# Fitting a helical minibinder to ClpS

Let us begin with the surface we are covering. It runs from a loop near the target's N terminus, past an exposed phenylalanine, and along a helix that mixes hydrophobic side chains with charged ones. It belongs to ClpS, the ATP-dependent Clp protease adapter protein, from Umboniibacter.

Here is the target: MSDELIHFDGSTATLADKPALKKPPMYQVVMHNDDYTPMDFVVDVLMQIFFLDEAAATSVMMAVHQKGKGVAGIYPKDIAETKTMIVNQVAQEHEHPLKCDCEALPDDE

And here is our starting binder, 76 residues long: MEEEEEYTDEELLEMLEEYMQFVRKFNKKIKKFLKNPDGATPKELRKFRLALLQFQAMLPMVERVYRLYFKRYLRQ

Here is the predicted structure of the unmutated complex.
């Protein structure tokens, strides 16, 4: 079976290695298409909330328009959830039906 | 720009923990607001918008710290 990954023990490189940094579970924020939200509003949201530059934001907006959805970004859970909720609230305040959700990315195991 | 070499791993972890607490606090505020968005009073709306402005102002720094953390994670 696969319970032995052959791993080289790092028995020779230890003393400067201090941080026990962990990989947080990652979530992607998915933006969904609709027929009413203006394209420039979508680009604006992607630039201001997801910090994409204009070219990247336009590419995601086009993917949303053409494929029905697009990935706005990948973040730890709390940031992904918060950005999702901000987008949905800002869209609602501007009377646009734009929606995002976020979903966990699969662990590779 | 103040460089990644200016932060020790310990300083970066402390900053990240503080910033993630800030994110979680705002996450709670928006979840509470979204439970009853049409029933929010003008006072509640004003408080929420002020919190949103504060969060938006902090968010670039939060993400910079998170990106530095992840970069060091990948190097270890």
């Amino acid at each position: 079976m696969s319970d032995e990954l052959i791993h080289f023990d790092g028995s020779t490189a230890t003393l400067a290695d201090k941080p026990a940094l962990k990989k947080p579970p990652m979530y992607q924020v998915v933006m969904h298409n609709d027929d009413y939200t203006p394209m420039d509003f979508v680009v604006d949201v992607l630039m201001q909330i997801f910090f994409l530059d204009e070219a990247a934001a336009t590419s995601v907006m086009m993917a949303v328009h053409q494929k029905g959805k697009g990935v706005a970004g990948i973040y730890p859970k709390d940031i992904a959830e918060t950005k999702t909720m901000i987008v949905n609230q800002v869209a609602q305040e501007h009377e646009h039906p734009l929606k995002c959700d976020c979903e966990a990315l699969p662990d590779d195991e | 720009m103040e460089e990644e070499e200016e932060y020790t791993d310990e300083e970066l972890l402390e900053m990240l923990e503080e910033y993630m607490q800030f994110v979680r606090k705002f996450n709670k505020k928006i979840k509470k607001f979204l439970k009853n968005p049409d029933g929010a009073t003008p006072k509640e709306l004003r408080k929420f918008r002020l919190a949103l402005l504060q969060f938006q102002a902090m968010l670039p720094m939060v993400e910079r710290v998170y990106r530095l953390y992840f970069k060091r994670y990948l190097r270890q």

Every structure and binding effect you will meet is computed, and none has been checked by experiment.

The binder has two helices. The first lies along the target helix from D78 to Q89. The second also touches that helix, crosses target F51, and reaches the target loop around L21. We make each mutant from the template, meaning the best design so far, and mutations are always in the binder.

## R to E at position 49, Y to H at position 66

Our first pair of mutations is predicted to be deleterious. In the template, R49 forms a salt bridge with target E93, and Y66 rests against target M26 and P76. The mutant cannot be placed reliably, so we can only infer the cause: glutamate would face a like charge, and histidine offers less hydrophobic surface.

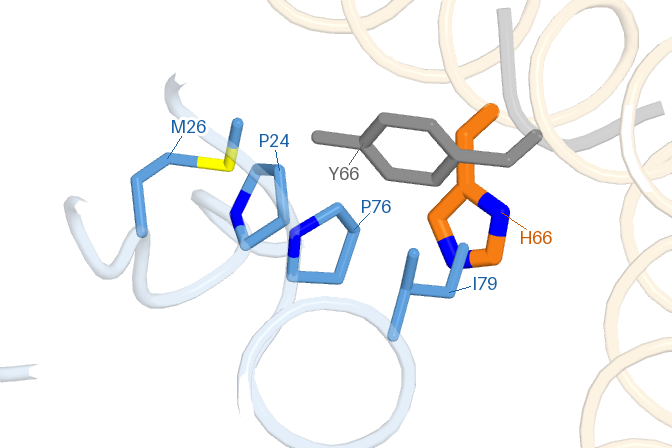
Y to H at position 66, with the old side chain gray, the new one orange, and target P24, M26, P76 and I79 blue. Here and below, any dashes link polar atoms that lie close in one sampled model; only those that persist from model to model count as bonds in the text.

## D to L at position 9, F to I at position 26, P to W at position 60

Together, these three are predicted to be strongly deleterious. Beforehand, binder D9 touches target P19, F26 covers target T82 and I86, and P60 meets target F51. Afterwards we have no trustworthy pose. Tryptophan may crowd F51, or isoleucine may fail to fill the ring's space, but we cannot separate the effects.

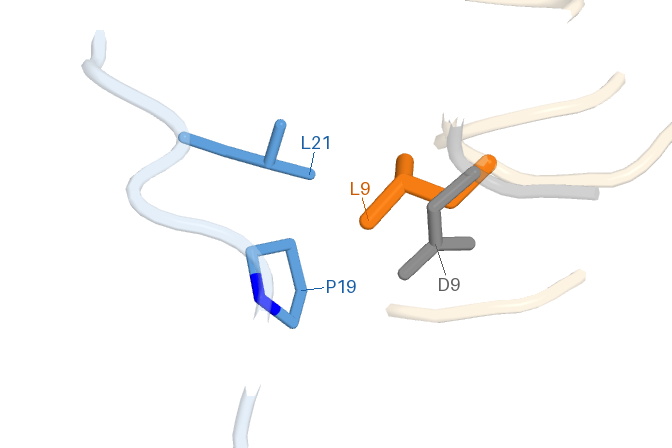
D to L at position 9 near target P19 and L21, with the mutant laid onto the template's pose.

## I to F at position 30

This single mutation is predicted to be beneficial. Binder I30 sits against target M85 and I86; phenylalanine keeps both and also reaches Q89. The larger, flat side chain plausibly covers this stretch of helix more fully. Elsewhere, binder N27 gains a hydrogen bond to target E81, while binder L13 and Y66 lose touch with target L21 and M26, respectively. We carry F30 forward in the new template.

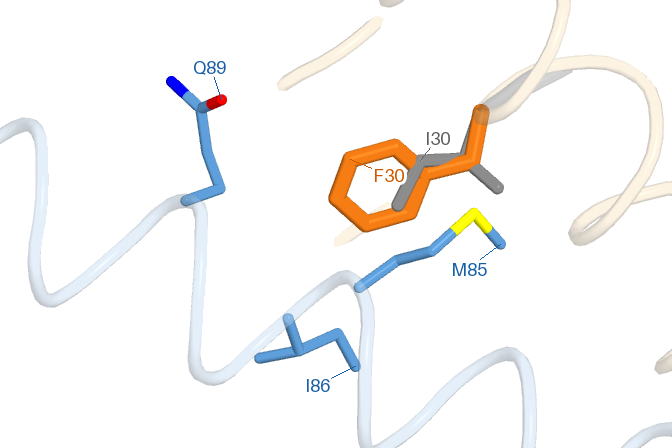
I to F at position 30 beside target M85, I86 and Q89, with the old binder laid onto the new pose.

## N to R at position 27, R to L at position 72

Here the predicted effect is strongly deleterious. Binder N27 hydrogen-bonds to target E81 and T82, whereas arginine forms salt bridges with D78 and E81 and leans on M85. Position 72 touches target L21 with either side chain.

Now look at the neighbours. Binder K31 loses its bridge to target E81, L34 leaves target M85, and Y66 loses a hydrogen bond to the backbone of target I74. There is some new packing on the target loop, but the losses may outweigh the gains.

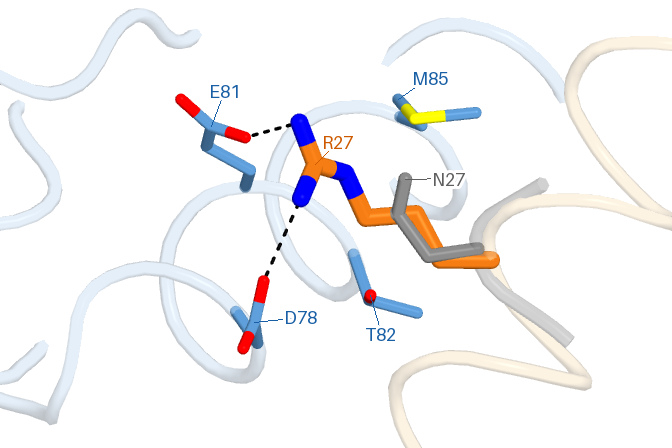
N to R at position 27, with target D78, E81, T82 and M85.

## E to A at position 10, M to L at position 20, F to M at position 26

This triple mutant is predicted to be strongly deleterious. Binder E10 has no stable partner on ClpS, but M20 lies against target I79 and F26 against target T82. The mutant's placement is uncertain. Perhaps branched leucine and flexible methionine, though still hydrophobic, cannot reproduce the shapes they replace.

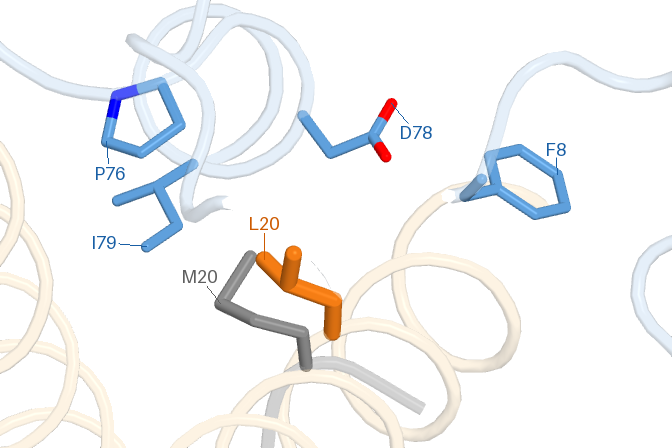
M to L at position 20, with target F8, P76, D78 and I79.

## N to K at position 27, L to M at position 59

The prediction for this pair is beneficial. Binder K27 trades asparagine's hydrogen bonds for salt bridges to target D78 and E81, and also touches M85. Binder M59 keeps leucine's contact with target F51 and meets I79 in place of K83. Binder K31 loses its bridge to target E81, while binder L34 and Y66 pick up target Q89 and M26, respectively.

A positive charge between two acids makes chemical sense. But remember that arginine makes the same bridges, so they alone cannot explain the result. Side-chain shape or the accompanying mutations may make the difference. Both K27 and M59 join the template.

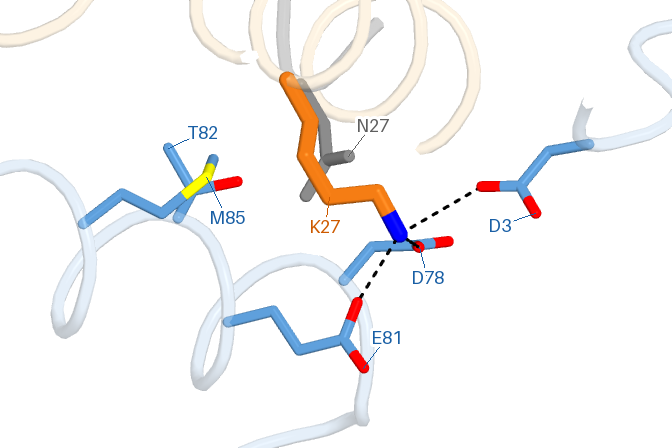
N to K at position 27 among target D78, E81, T82 and M85.

## E to K at position 17

Reversing this charge is predicted to be neutral. Binder E17 has no persistent target contact, and lysine only grazes target L5. The position seems too peripheral to matter much, and we keep E17.

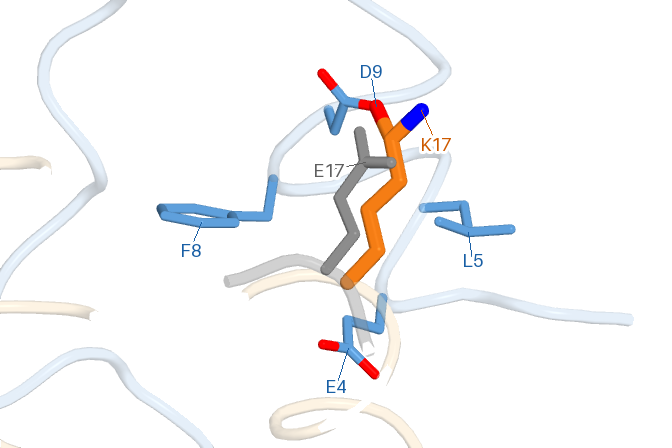
E to K at position 17, with target E4, L5, F8 and D9.

## L to I at position 34, F to Y at position 48, Q to L at position 56

In combination, these mutations are predicted to be beneficial. Binder I34 retains leucine's packing against target M85 and Q89. At position 48, phenylalanine has no lasting target contact, but tyrosine, with its added hydroxyl, hydrogen-bonds to target E93. Position 56 gives up a hydrogen bond to the backbone of target Q48 and now just brushes Q48, I49 and F51.

Binder F26 and K27 also gain packing on target I86 and E81, respectively. The bond to E93 is an attractive explanation, though no mutant isolates it. All three mutations enter the template.

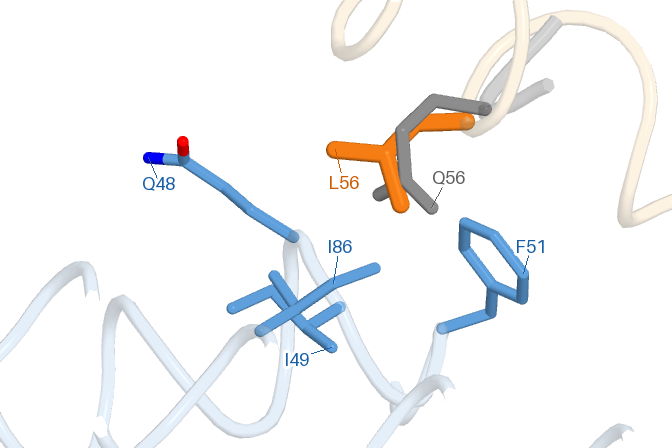
Q to L at position 56, with target Q48, I49, F51 and I86.

## P to K at position 60, Y to F at position 66, Y to V at position 73

For this set, the prediction is strongly deleterious. In the template, P60 touches target F51, Y66 nestles against target P24, M26 and P76, and Y73 lies along target L21, K22 and K23. The mutant adopts a different pose, in which none of the three new residues keeps a steady hold on ClpS. Together they apparently undermine the seating of the second helix.

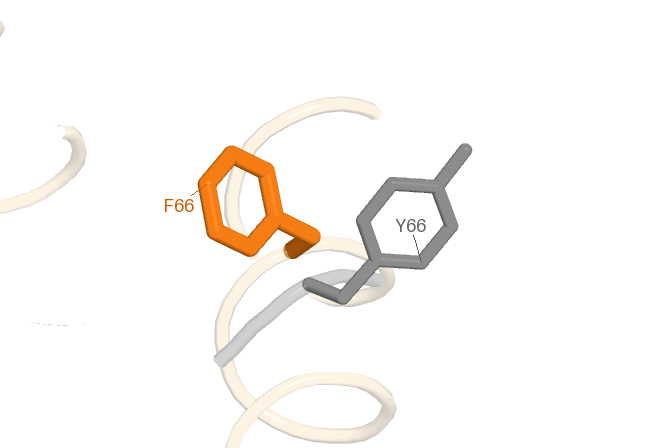
Y to F at position 66, with the old binder laid onto the new pose and no target residue close enough to draw.

## E to A at position 10, V to Y at position 62

These two are predicted to be strongly deleterious. Position 10 has no regular target partner before or after. Binder V62 skims target I79, and tyrosine makes no stable contact in its place. So small a change in contacts does not explain so large an effect.

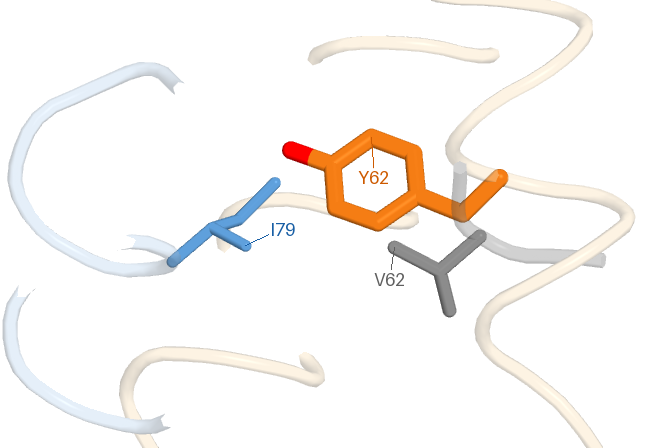
V to Y at position 62, with target I79.

## V to I at position 23, E to L at position 63, Y to E at position 73

A strongly deleterious effect is predicted for this trio. Binder V23 sits on target D78 and I79, E63 touches target F51 and Y75 and pairs with K83, and Y73 covers the target loop. No dependable pose emerges for the mutant. Leucine cannot keep the salt bridge, and glutamate may suit target L21 poorly, but any of the three could contribute.

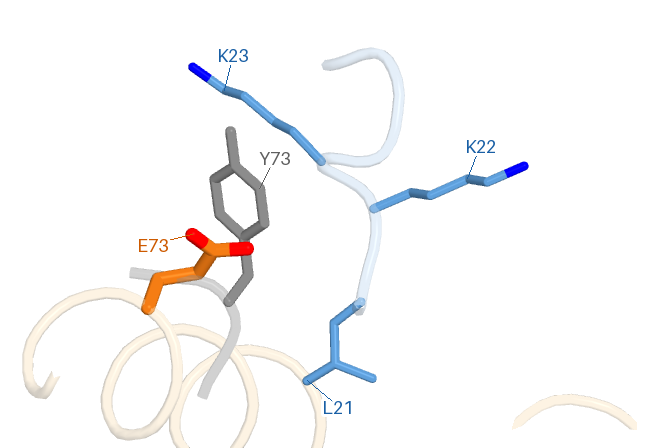
Y to E at position 73 near target L21, K22 and K23, with the mutant laid onto the template's pose.

## Y to V at position 73

On its own, this mutation is predicted to be neutral. Valine touches target L21, K22 and K23 just as tyrosine does, so the ring appears dispensable. That shifts suspicion for the earlier change of pose toward binder K60 and F66. The template keeps Y73.

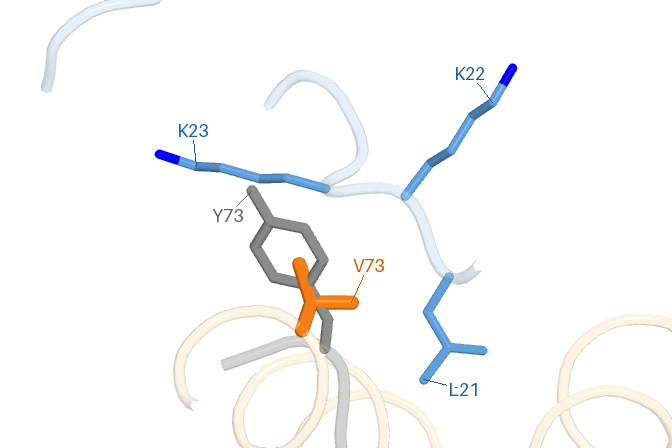
Y to V at position 73, with target L21, K22 and K23.

## F to Y at position 33

Adding this hydroxyl is predicted to be neutral. Binder F33 hardly reaches target Q89, whereas tyrosine packs against it and hydrogen-bonds to target E93. However, binder Y48 loses its own bond to E93. We seem to have exchanged one donor for another, and we stay with F33.

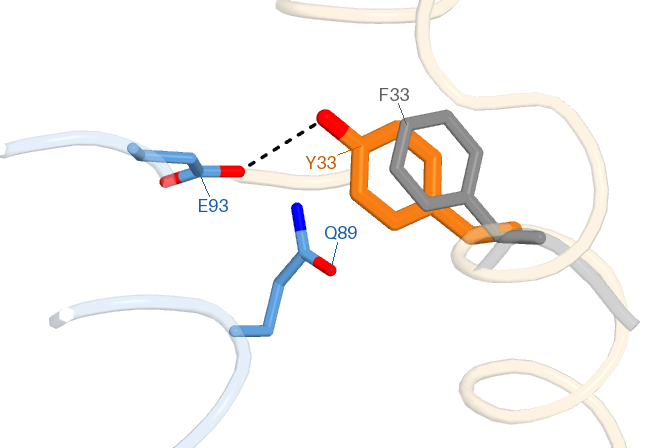
F to Y at position 33, with target Q89 and E93.

## P to I at position 60, Y to F at position 66, Q to W at position 76

This combination is predicted to be strongly deleterious. It alters binder P60, on target F51, and Y66, on target P24, M26 and P76. It also replaces binder Q76, which touches target A20 and L21 and hydrogen-bonds to the L21 backbone. Without a reliable pose we cannot assign blame, but notice that positions 60 and 66 are involved again.

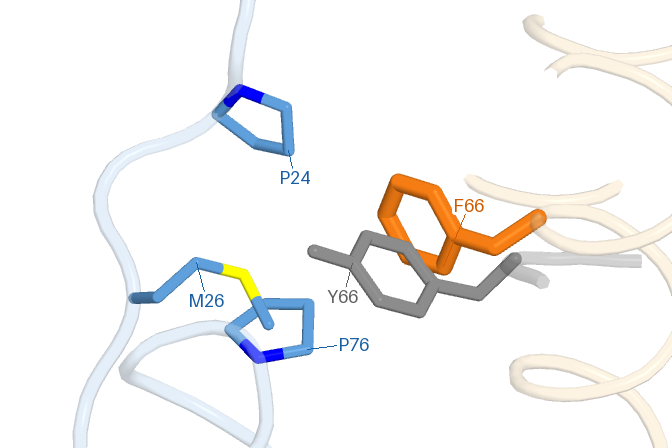
Y to F at position 66 near target P24, M26 and P76, with the mutant laid onto the template's pose.

## E to A at position 10

Taken alone, this mutation is neutral in the prediction. Neither side chain holds a contact with ClpS, and the template is unchanged. We can now infer that tyrosine at position 62 drives the loss in the earlier pair, perhaps because its bulk is hard to accommodate.

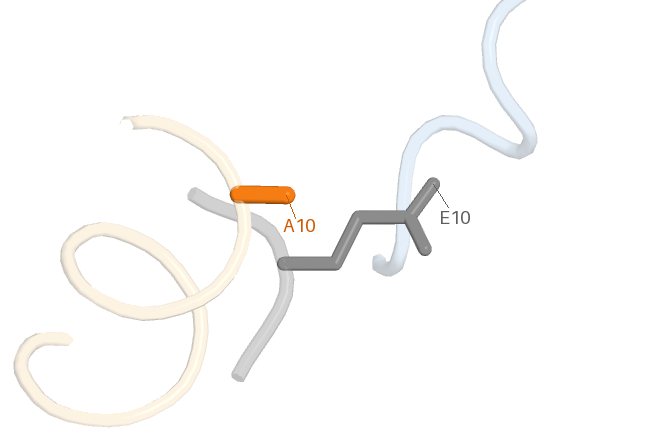
E to A at position 10, with no target residue near enough to draw.

## F to H at position 55, L to Y at position 56

We find this pair predicted to be strongly deleterious. Binder F55 presses on target T82 and I86, while L56 lightly touches target Q48, I49 and F51. The mutant has no convincing placement. Polar histidine may be a poor partner for I86, and tyrosine may crowd the neighbouring surface.

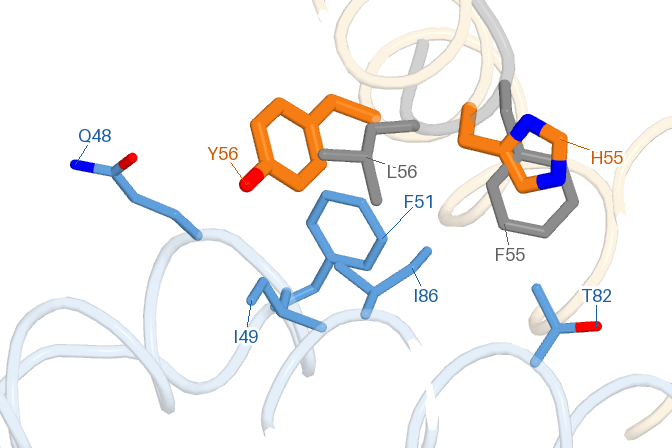
F to H at position 55 and L to Y at position 56, with target Q48, I49, F51, T82 and I86.

## The resulting design and what ClpS asks of a binder

Our best design carries K27, F30, I34, Y48, L56 and M59. It is predicted to be far better than the start, and its interface is modelled with confidence.

Here is its sequence: MEEEEEYTDEELLEMLEEYMQFVRKFKKKFKKFIKNPDGATPKELRKYRLALLQFLAMMPMVERVYRLYFKRYLRQ

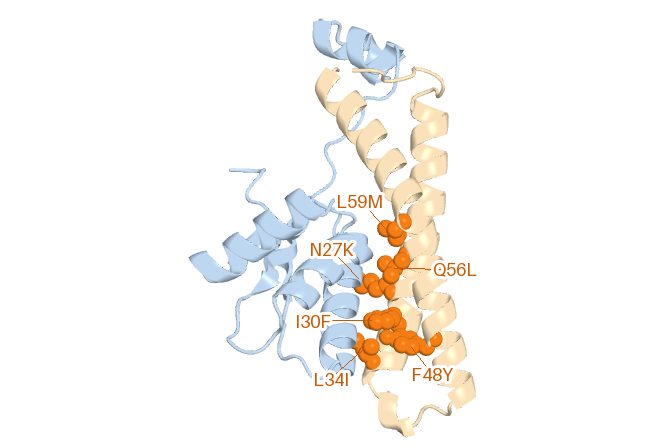
The whole final complex, with the target pale blue, the binder pale orange, and side chains that differ from the start as orange spheres.

So what should you take away? Along the target helix, the predictions favor broad hydrophobic cover: binder M20 and V23 on target I79, F26 and F55 on target T82 and I86, and F30 across target M85, I86 and Q89. The ring at position 30 is the one gain we can trace to a single mutation.

Around that core, they favor complementary polar partners: binder R24 and K27 for target D78, K27 also for target E81, E63 for target K83, and a tyrosine donor for target E93, where a second donor adds nothing evident. On the second helix, they favor M59 and compact P60 against target F51, and Y66 against target P24, M26 and P76. These preferences rest on modelled contacts and grouped mutations, so hold them more loosely.

Binder positions 10, 17 and 73 tolerate alanine, lysine and valine, respectively. The predictions argue against a bulky ring at position 62, and every combination that disturbs binder F26, F55, P60, E63 or Y66 is predicted to be deleterious. Above all, they favor adding a contact where the surrounding interface survives the addition.